Shaping a minibinder against an acyl carrier protein

Our starting design is a three-helix minibinder of 87 residues, and it lays mainly its first and third helices against an acyl carrier protein from Rhodospirillales.

Here is the target sequence: MAFRASIKQFLVEEFMPDVSMGQIEDDFDLIANGVIDSLGLLKVIAWLESRHELSIDVMDMVPENFSSVGAINAYLNRAKQLTAA

And here is the starting binder: PNPYVGVIIMFAYKRISAFLSNGPTKEDLIFLQAAIDNALDAIDILDKGENEEEAMKEVLKKEKEFSKKFSKHRKKYFLRQKKKRNQ

Modelled complex:
């Protein structure tokens, strides 16, 4: 549940380096507004897999899971719970 | 077929669909065109790649170059969209 700050920091560092992470609201649509395009999504996924030691199923790579910081945070919590057994 | 190809197409579709509602400038259209071209190139790399790991490295390199070129426009568009949302 504490991943929002690191997600926002990654997004500004990789895609919008002159924007502060505080300007990204949890529910702002990153995909519709071009913060994450198709290839940016693959970069985000690669980063999440490395940072959290996850293997993200392609079937989970849908807009509902990746369209906002809040959505990504919720997905991470679900994915880490499944691996933490 | 490479499973990431479908992912690239689905997310490009979402981006294009959202674009039509914004009253875009010429610069916004150039940005969208570049994003689509980049997605098409990535599909070719992934479809033609005999080594999946090397193909993905090439795709991520293209994303890095795209972001360097368009980061200022992406910021401008982000701030403009954020302002609209707050009205």
């Amino acid at each position: 549940m504490a991943f929002r700050a690191s997600i926002k920091q990654f997004l500004v560092e990789e895609f919008m380096p002159d924007v502060s992470m505080g300007q990204i609201e949890d529910d702002f649509d990153l995909i519709a507004n071009g913060v994450i395009d198709s290839l940016g999504l693959l970069k985000v996924i690669a980063w999440l897999e490395s940072r959290h030691e996850l293997s993200i199923d392609v079937m989970d790579m849908v807009p509902e899971n990746f369209s906002s910081v809040g959505a990504i945070n919720a997905y991470l919590n679900r994915a880490k719970q499944l691996t933490a057994a | 077929p490479n499973p990431y190809v479908g992912v690239i197409i689905m997310f490009a579709y979402k981006r294009i669909s959202a674009f039509l509602s914004n009253g875009p400038t010429k610069e916004d259209l150039i940005f969208l065109q570049a994003a689509i071209d980049n997605a098409l190139d990535a599909i070719d790399i992934l479809d033609k790649g005999e080594n999946e790991e090397e193909a993905m490295k090439e795709v991520l390199k293209k994303e890095k170059e795209f972001s360097k070129k368009f980061s200022k426009h992406r910021k401008k568009y982000f701030l403009r969209q954020k302002k609209k949302r707050n009205q």

Every structure and every verdict on binding here comes from prediction, with nothing measured at the bench.

The binder's first helix covers a largely hydrophobic patch that includes the target's Ile31, Leu41, Leu42, Met61, Val62 and Pro63. The second helix brushes the target's Leu39. The third runs from the target's Lys43, across the loops bearing Met16, Val19 and Phe28, to the acidic Glu25 and Asp27.

Each candidate makes one or two swaps in the binder and is compared with the parent sequence, meaning the leading design at that moment. We begin with the starting design as parent.

The first candidate combines Ala12→Val and Ala42→Leu, and it is predicted to be severely damaging. Binder Ala12 makes a backbone hydrogen bond to the target's Ser38, whereas valine hardly reaches that serine. Leu42 of the binder simply meets the target's Leu39, as alanine does. The binder also loses Ile8's backbone hydrogen bond to target Ser38 and Lys14's salt bridge to target Asp29, so the added bulk may be nudging the helices out of place.

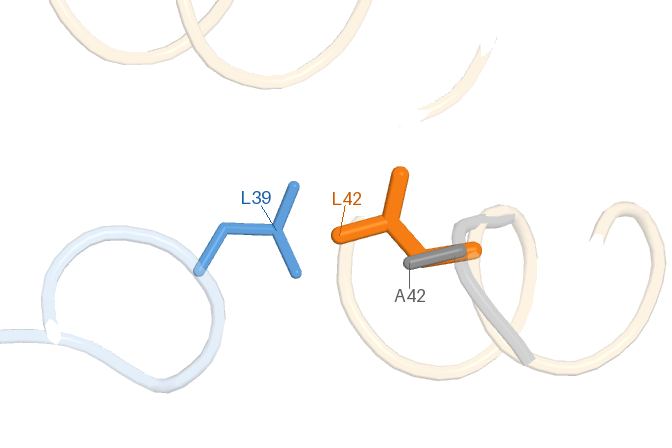
Ala42→Leu beside target Leu39, with the old side chain in gray, the new one in orange and target residues in blue. The close-ups each come from a single predicted structure, whose polar contacts are dashed; the text follows the consensus of the predictions, so the two can differ.

Next come Ala39→Trp and Val59→Phe, which the calculation strongly disfavors. In the parent sequence, binder Ala39 grazes the target's Ser38 and Leu39, and binder Val59 rests against that same leucine. With both rings present, the binder cannot be placed reliably. Crowding is a plausible cause, though either swap could be responsible.

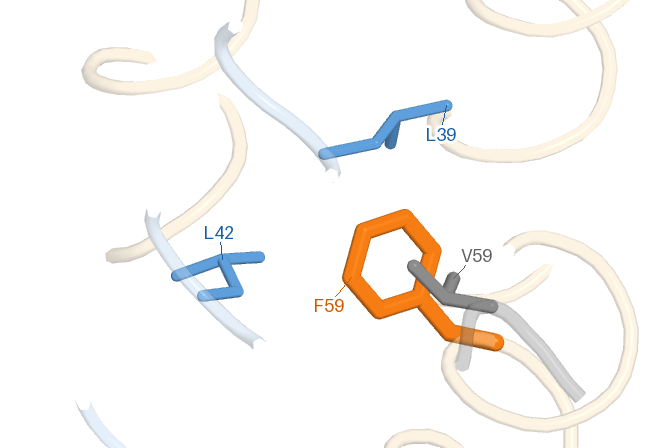
Val59→Phe with the target's Leu39 and Leu42.

Pro3→Met together with Lys75→Arg is predicted to be harmless, though no real gain. Methionine touches the target's Val58 just as proline does, and arginine keeps lysine's positive charge and its contact with the target's Asp18 and Val19. We keep the parent sequence.

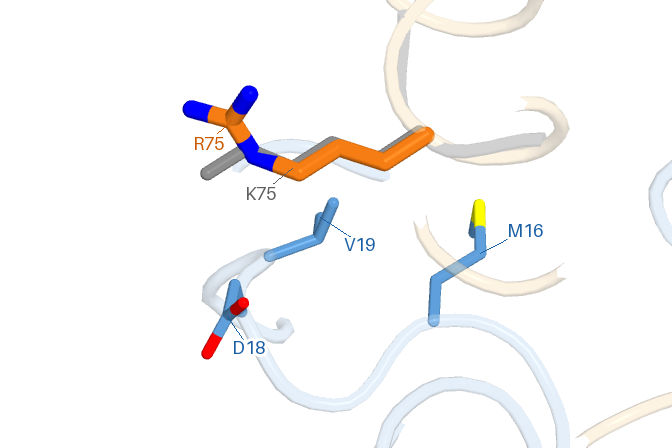
Lys75→Arg near the target's Met16, Asp18 and Val19.

With Lys14→Tyr and Tyr77→His, the modelled interaction gets stronger. Binder Lys14 forms a salt bridge with the target's Asp29 and lies against its Ile31 and Pro63. Tyrosine trades the salt bridge for a hydrogen bond to the same aspartate, keeps the other neighbors and adds target Ala32. An aromatic ring with a polar tip seems well suited to a nonpolar surface with an acid at its edge. On the third helix, His77 gains a hydrogen bond to target Asn33, while binder Gln81 loses its own. We cannot divide the credit, and both swaps enter the parent sequence.

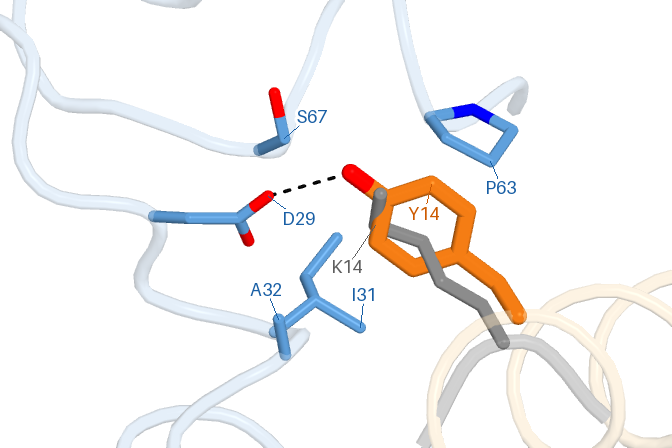
Lys14→Tyr among the target's Asp29, Ile31, Ala32 and Pro63.

Now take Phe11→Leu with Lys82→Leu, a pair predicted to destabilize the complex greatly. Binder Phe11 spreads over the target's Ile31, Leu41, Met61, Val62, Pro63 and Phe66. Leucine retains only Leu41 and Pro63 of these, and picks up target Ser38. At binder position 82, lysine's contact with target Gln23 fades to a glancing one. Both sites lose contact, so we cannot blame either alone.

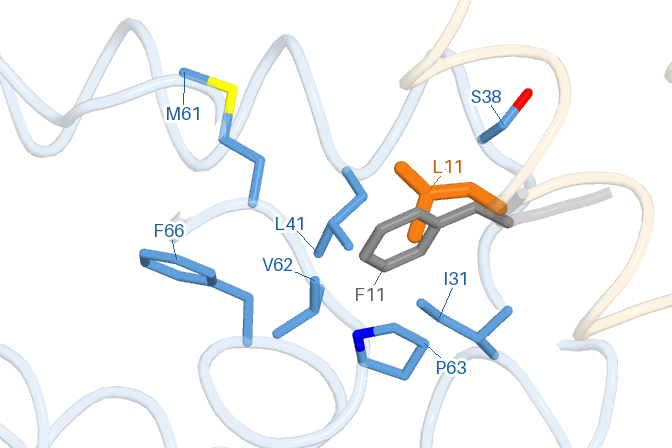
Phe11→Leu in the target patch around Ile31, Leu41, Met61 and Pro63.

Tyr14→Val with Phe66→Tyr is predicted to be very harmful. No dependable binding arrangement emerges, so we can only reason from the parent sequence. Valine lacks the hydroxyl that binder Tyr14 offers to target Asp29, and is probably too short to cover target Ile31, Ala32 and Pro63. The binder's Phe66 lies against target Asp37, and the effect of its added hydroxyl is unknown.

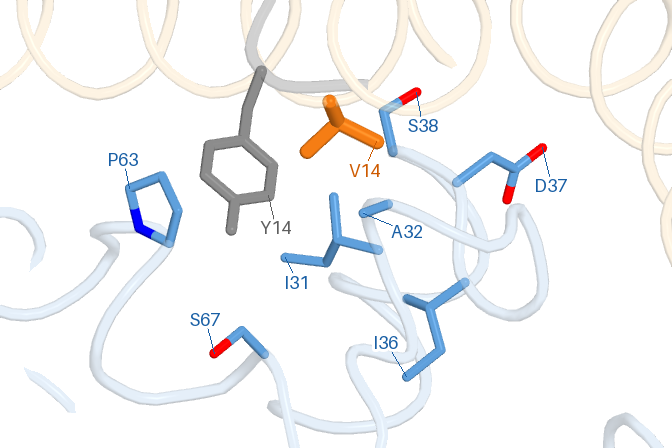
Tyr14→Val with target residues including Ile31, Ala32 and Pro63.

The single swap Arg15→Met is predicted to be advantageous. Arginine at this first-helix position touches the target's Ala32 and Gly34 but forms no salt bridge. Methionine keeps Gly34 and reaches the target's Ile31 and Asp37, while binder Phe19 settles against target Asn33 and Gly34. A flexible, uncharged chain may fit this loop better than a charge without a partner. Although binder His77 loses its hydrogen bond to target Asn33, Met15 joins the parent sequence.

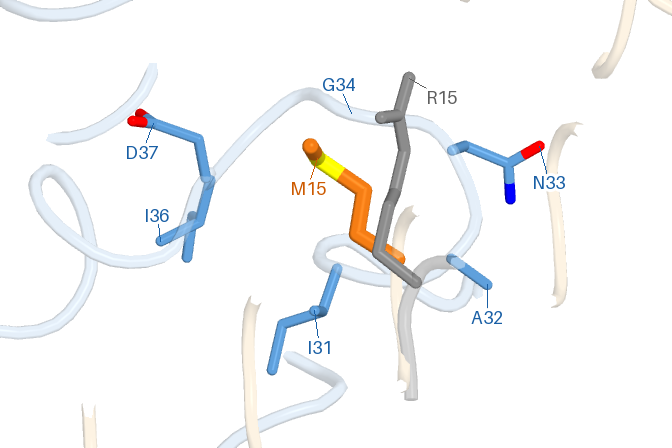
Arg15→Met beside the target loop containing Ile31, Gly34 and Asp37.

The calculation heavily disfavors Ala39→Asp combined with Arg74→Lys, and gives no trustworthy model of the complex. In the parent sequence, binder Arg74 lies against the target's Phe15, Met16 and Val35, hydrogen bonds to the backbone of its Gly34 and Val35, and pairs with its Asp37. Lysine keeps the charge but has fewer hydrogen-bonding options. Aspartate at binder position 39 would bring a negative charge close to target Ser38 and the neighboring Asp37. This pair alone cannot tell us which matters.

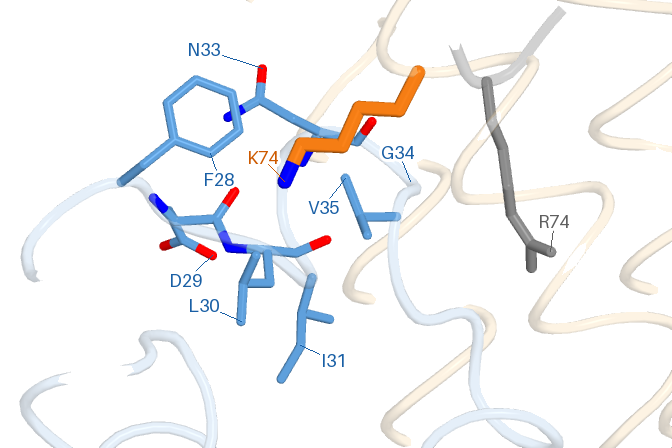
Arg74→Lys laid onto the earlier design's pose, with target residues including Asn33, Gly34 and Val35.

Ser67→Val and Ser71→Tyr together are predicted to do great damage. Both binder serines sit on the third helix and only skim the target, Ser67 at Glu14 and Phe15, and Ser71 at Phe15 and Pro17. The variant's position on the target is uncertain, and such faint contacts do little to explain why. Light contact evidently need not mean spare room.

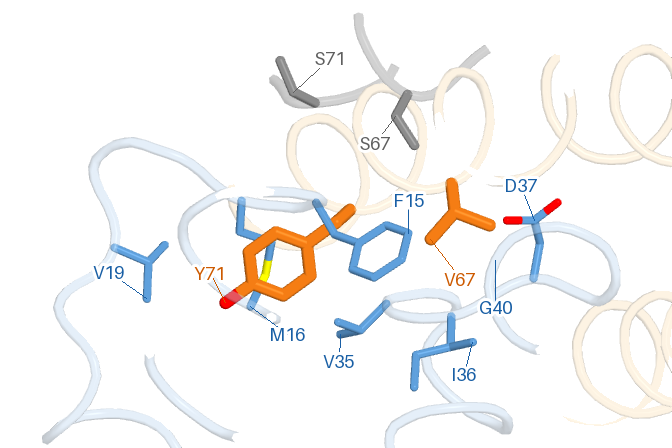
Ser67→Val and Ser71→Tyr laid onto the earlier design's pose, with target residues including Phe15, Met16 and Asp37.

For Phe11→Ile plus Met15→Gln, the modelled interaction gets weaker. Isoleucine holds on to the target's Ile31, Ser38, Leu41 and Pro63 but lets go of its Met61 and Val62. Glutamine gives up target Gly34 and forms hydrogen bonds to the backbone of target Ile31 and Ile36. Those bonds may not repay the cost of taking an amide out of water, although the two swaps cannot be separated.

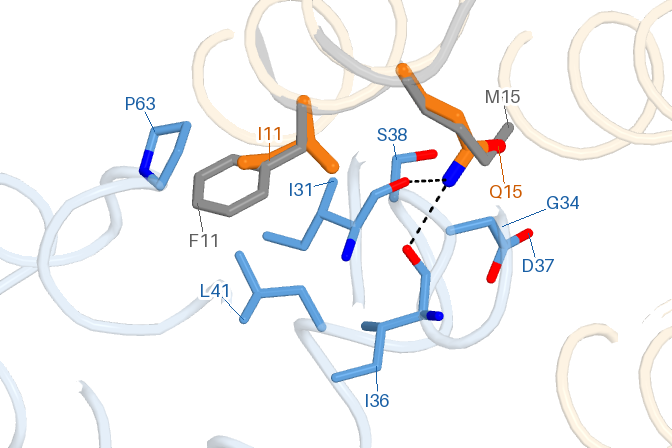
Phe11→Ile and Met15→Gln with target residues including Ile31, Ile36, Ser38 and Leu41.

Leu60→Ile with Ser71→His is predicted to be harmful. Binder Leu60 spans the target's Leu42 and Lys43, while isoleucine, which branches nearer the backbone, reaches only Lys43. Histidine makes fuller contact with target Pro17 than serine does, but that brings no net benefit. The lost hydrophobic contact or the extra bulk at position 71 could account for it.

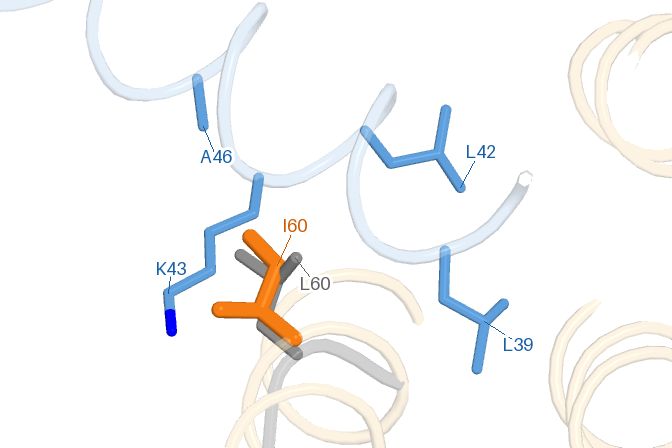
Leu60→Ile facing the target's Leu39, Leu42, Lys43 and Ala46.

Arg74→Gln and Arg85→Asp are predicted to destabilize the complex severely. The model no longer settles on a credible binding mode. Glutamine cannot replace binder Arg74's salt bridge to target Asp37. Binder Arg85 pairs with the target's Glu25 and Asp27, so aspartate there would turn attraction into repulsion. Losing charge complementarity along the third helix is the likely explanation.

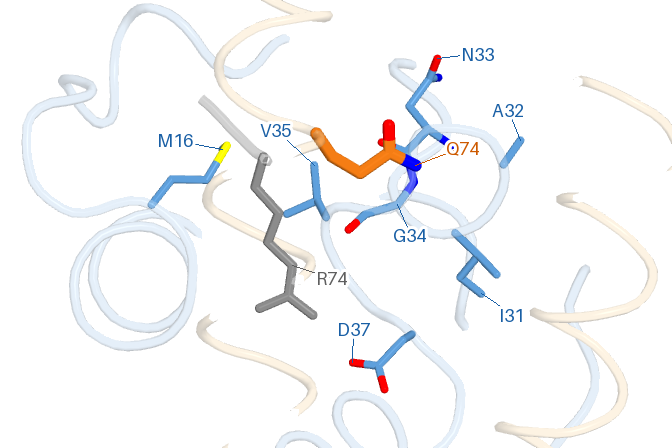
Arg74→Gln laid onto the earlier design's pose, with target residues including Met16, Gly34, Val35 and Asp37.

Ala12→Thr alongside Phe78→Gln is strongly disfavored by the calculation. Again the binder's placement is unreliable. In the parent sequence, binder Phe78 nestles among the target's Met16, Val19, Gln23, Ile24 and Phe28, a mostly greasy site that a polar amide should fill poorly. Threonine also puts a branched side chain at position 12, close to target Ser38, as valine did earlier.

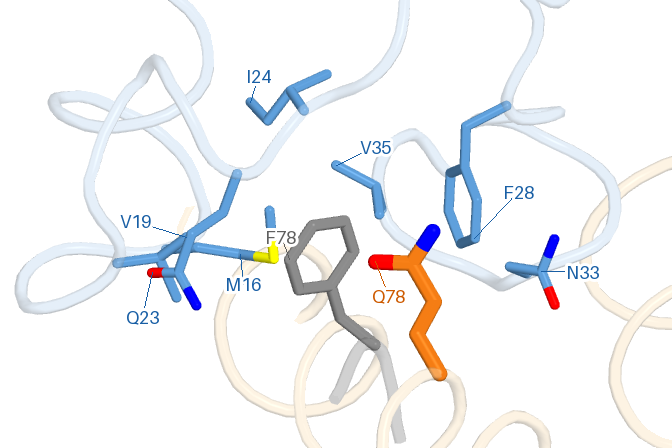
Phe78→Gln laid onto the earlier design's pose, among the target's Met16, Val19, Ile24 and Phe28.

Phe11→Thr with Arg74→Lys is predicted to be helpful. Threonine keeps only the target's Ser38 and Leu41 from phenylalanine's broad footprint. Lysine preserves the salt bridge to target Asp37 and the backbone hydrogen bond to target Val35, but leaves its Phe15, Met16 and Gly34. These losses hardly explain a gain. Elsewhere, however, binder Val7 reaches target Leu41 and Leu42, and binder Ala35 forms a backbone hydrogen bond to target Ser38. Perhaps threonine, smaller than leucine or isoleucine, lets the helices sit closer. Both swaps enter the parent sequence, and lysine's presence here casts suspicion on Ala39→Asp in the earlier pairing.

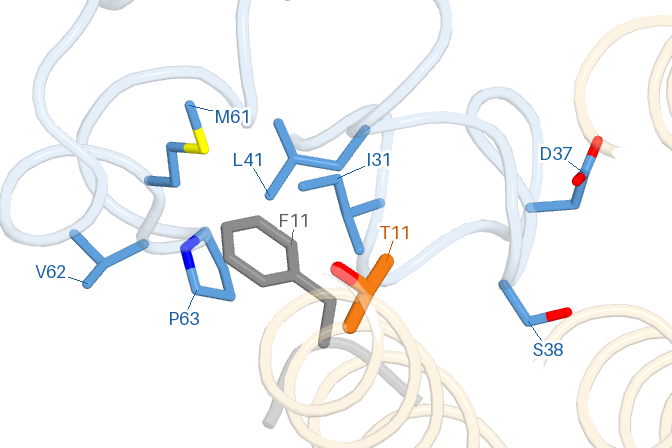
Phe11→Thr with target residues including Ser38, Leu41, Met61 and Pro63.

Ala39→Gln, on its own, is predicted to be damaging. Where alanine merely brushes the target's Ser38 and Leu39, glutamine hydrogen bonds to its Asp37 and Ser38. Yet binder Ala35 loses its backbone bond to that serine, and binder Val7 leaves target Leu41 and Leu42. The longer side chain seems to spoil a close fit, a reading consistent with the tryptophan and aspartate candidates.

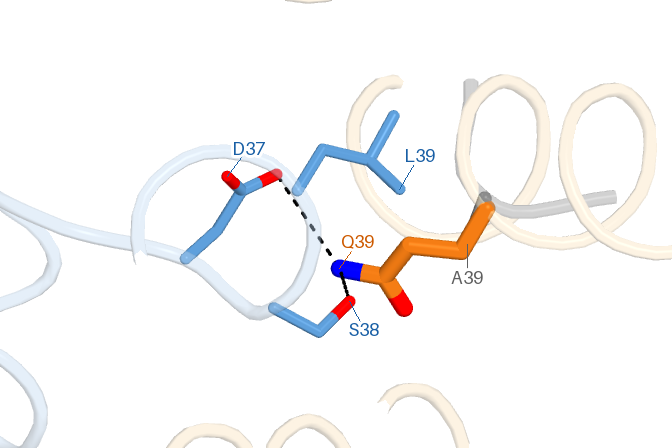
Ala39→Gln beside the target's Asp37, Ser38 and Leu39.

With Phe19→Trp and Lys62→Arg, the modelled interaction becomes much weaker. Tryptophan keeps phenylalanine's contacts with the target's Asn33 and Gly34 and adds a hydrogen bond to the backbone of target Ala32. Arginine, like lysine, scarcely meets target Leu39. Binder Phe31 does lose contact with target Gly34, but the contacts leave so large a drop unexplained.

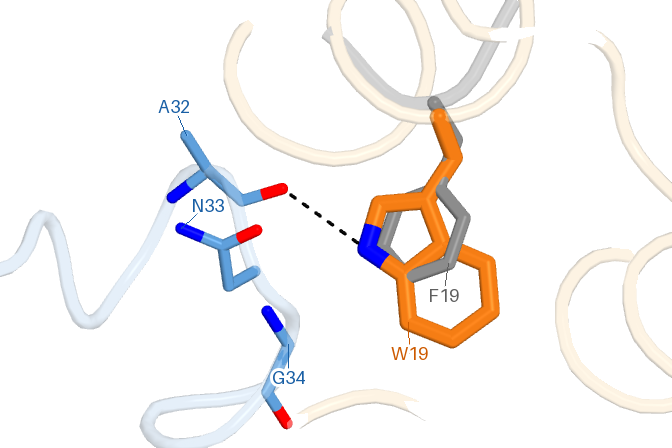
Phe19→Trp against the target's Ala32, Asn33 and Gly34.

Thr11→Phe paired with Arg85→Ala is predicted to be highly damaging. The calculation cannot dock this variant with any assurance. Phenylalanine restores bulk where threonine meets the target's Ser38 and Leu41, and alanine removes the salt bridges to target Glu25 and Asp27. Since earlier parents accommodate Phe11, the missing arginine is the likelier cause, though that remains an inference.

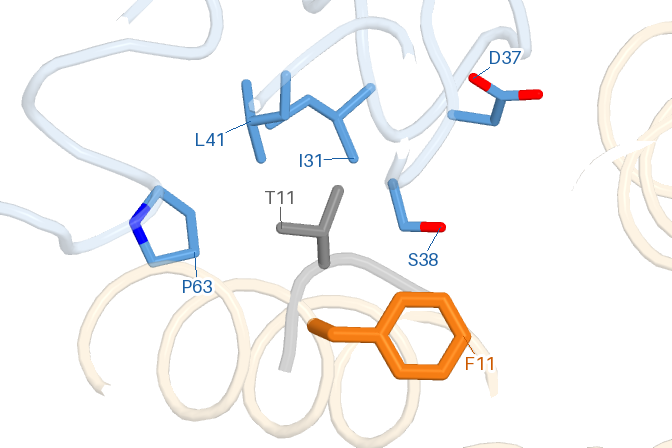
Thr11→Phe laid onto the earlier design's pose, with target residues including Ile31, Ser38 and Leu41.

The best design overall therefore carries Phe11→Thr, Lys14→Tyr, Arg15→Met, Arg74→Lys and Tyr77→His. Its interface is modelled with confidence, and the calculation favors it by a wide margin over the starting design.

Here is its sequence: PNPYVGVIIMTAYYMISAFLSNGPTKEDLIFLQAAIDNALDAIDILDKGENEEEAMKEVLKKEKEFSKKFSKHKKKHFLRQKKKRNQ

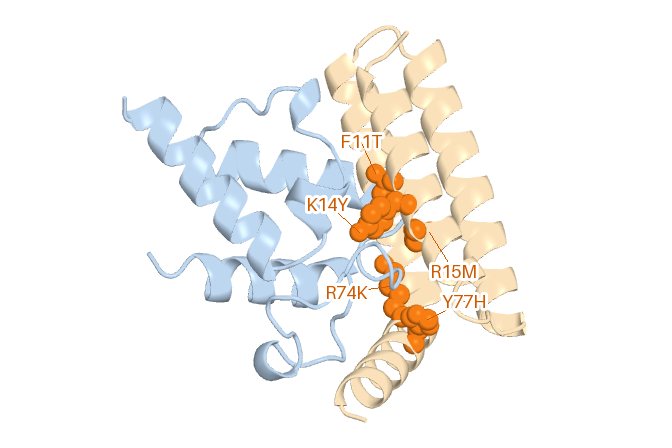
The whole final complex, with the target in pale blue, the binder in pale orange and side chains that differ from the start as orange spheres.

So what does this target want? On the binder's first helix, the predictions favor nonpolar cover for target Leu41, Leu42 and Met61 from Tyr4, Val7 and Ile8, with a small threonine at 11. They favor tyrosine at 14, reaching target Asp29, and methionine at 15 against the target's Ile31 and Gly34. On the third helix, they favor leucine at 60, histidine at 77 beside target Asn33, and phenylalanine at 78 in the site lined by target Met16, Val19, Ile24 and Phe28. Positive charges belong at binder position 74, facing target Asp37, and at 85, facing target Glu25 and Asp27.

The predictions disfavor stripping those charges, and adding bulk at binder positions 12, 39, 42, 59, 67 and 71. Most of this evidence comes from paired swaps, with the cleanest cases being methionine at 15 and alanine at 39. Above all, they favor a close fit around the target's Asp37, Ser38 and Leu39, even over an extra side-chain hydrogen bond.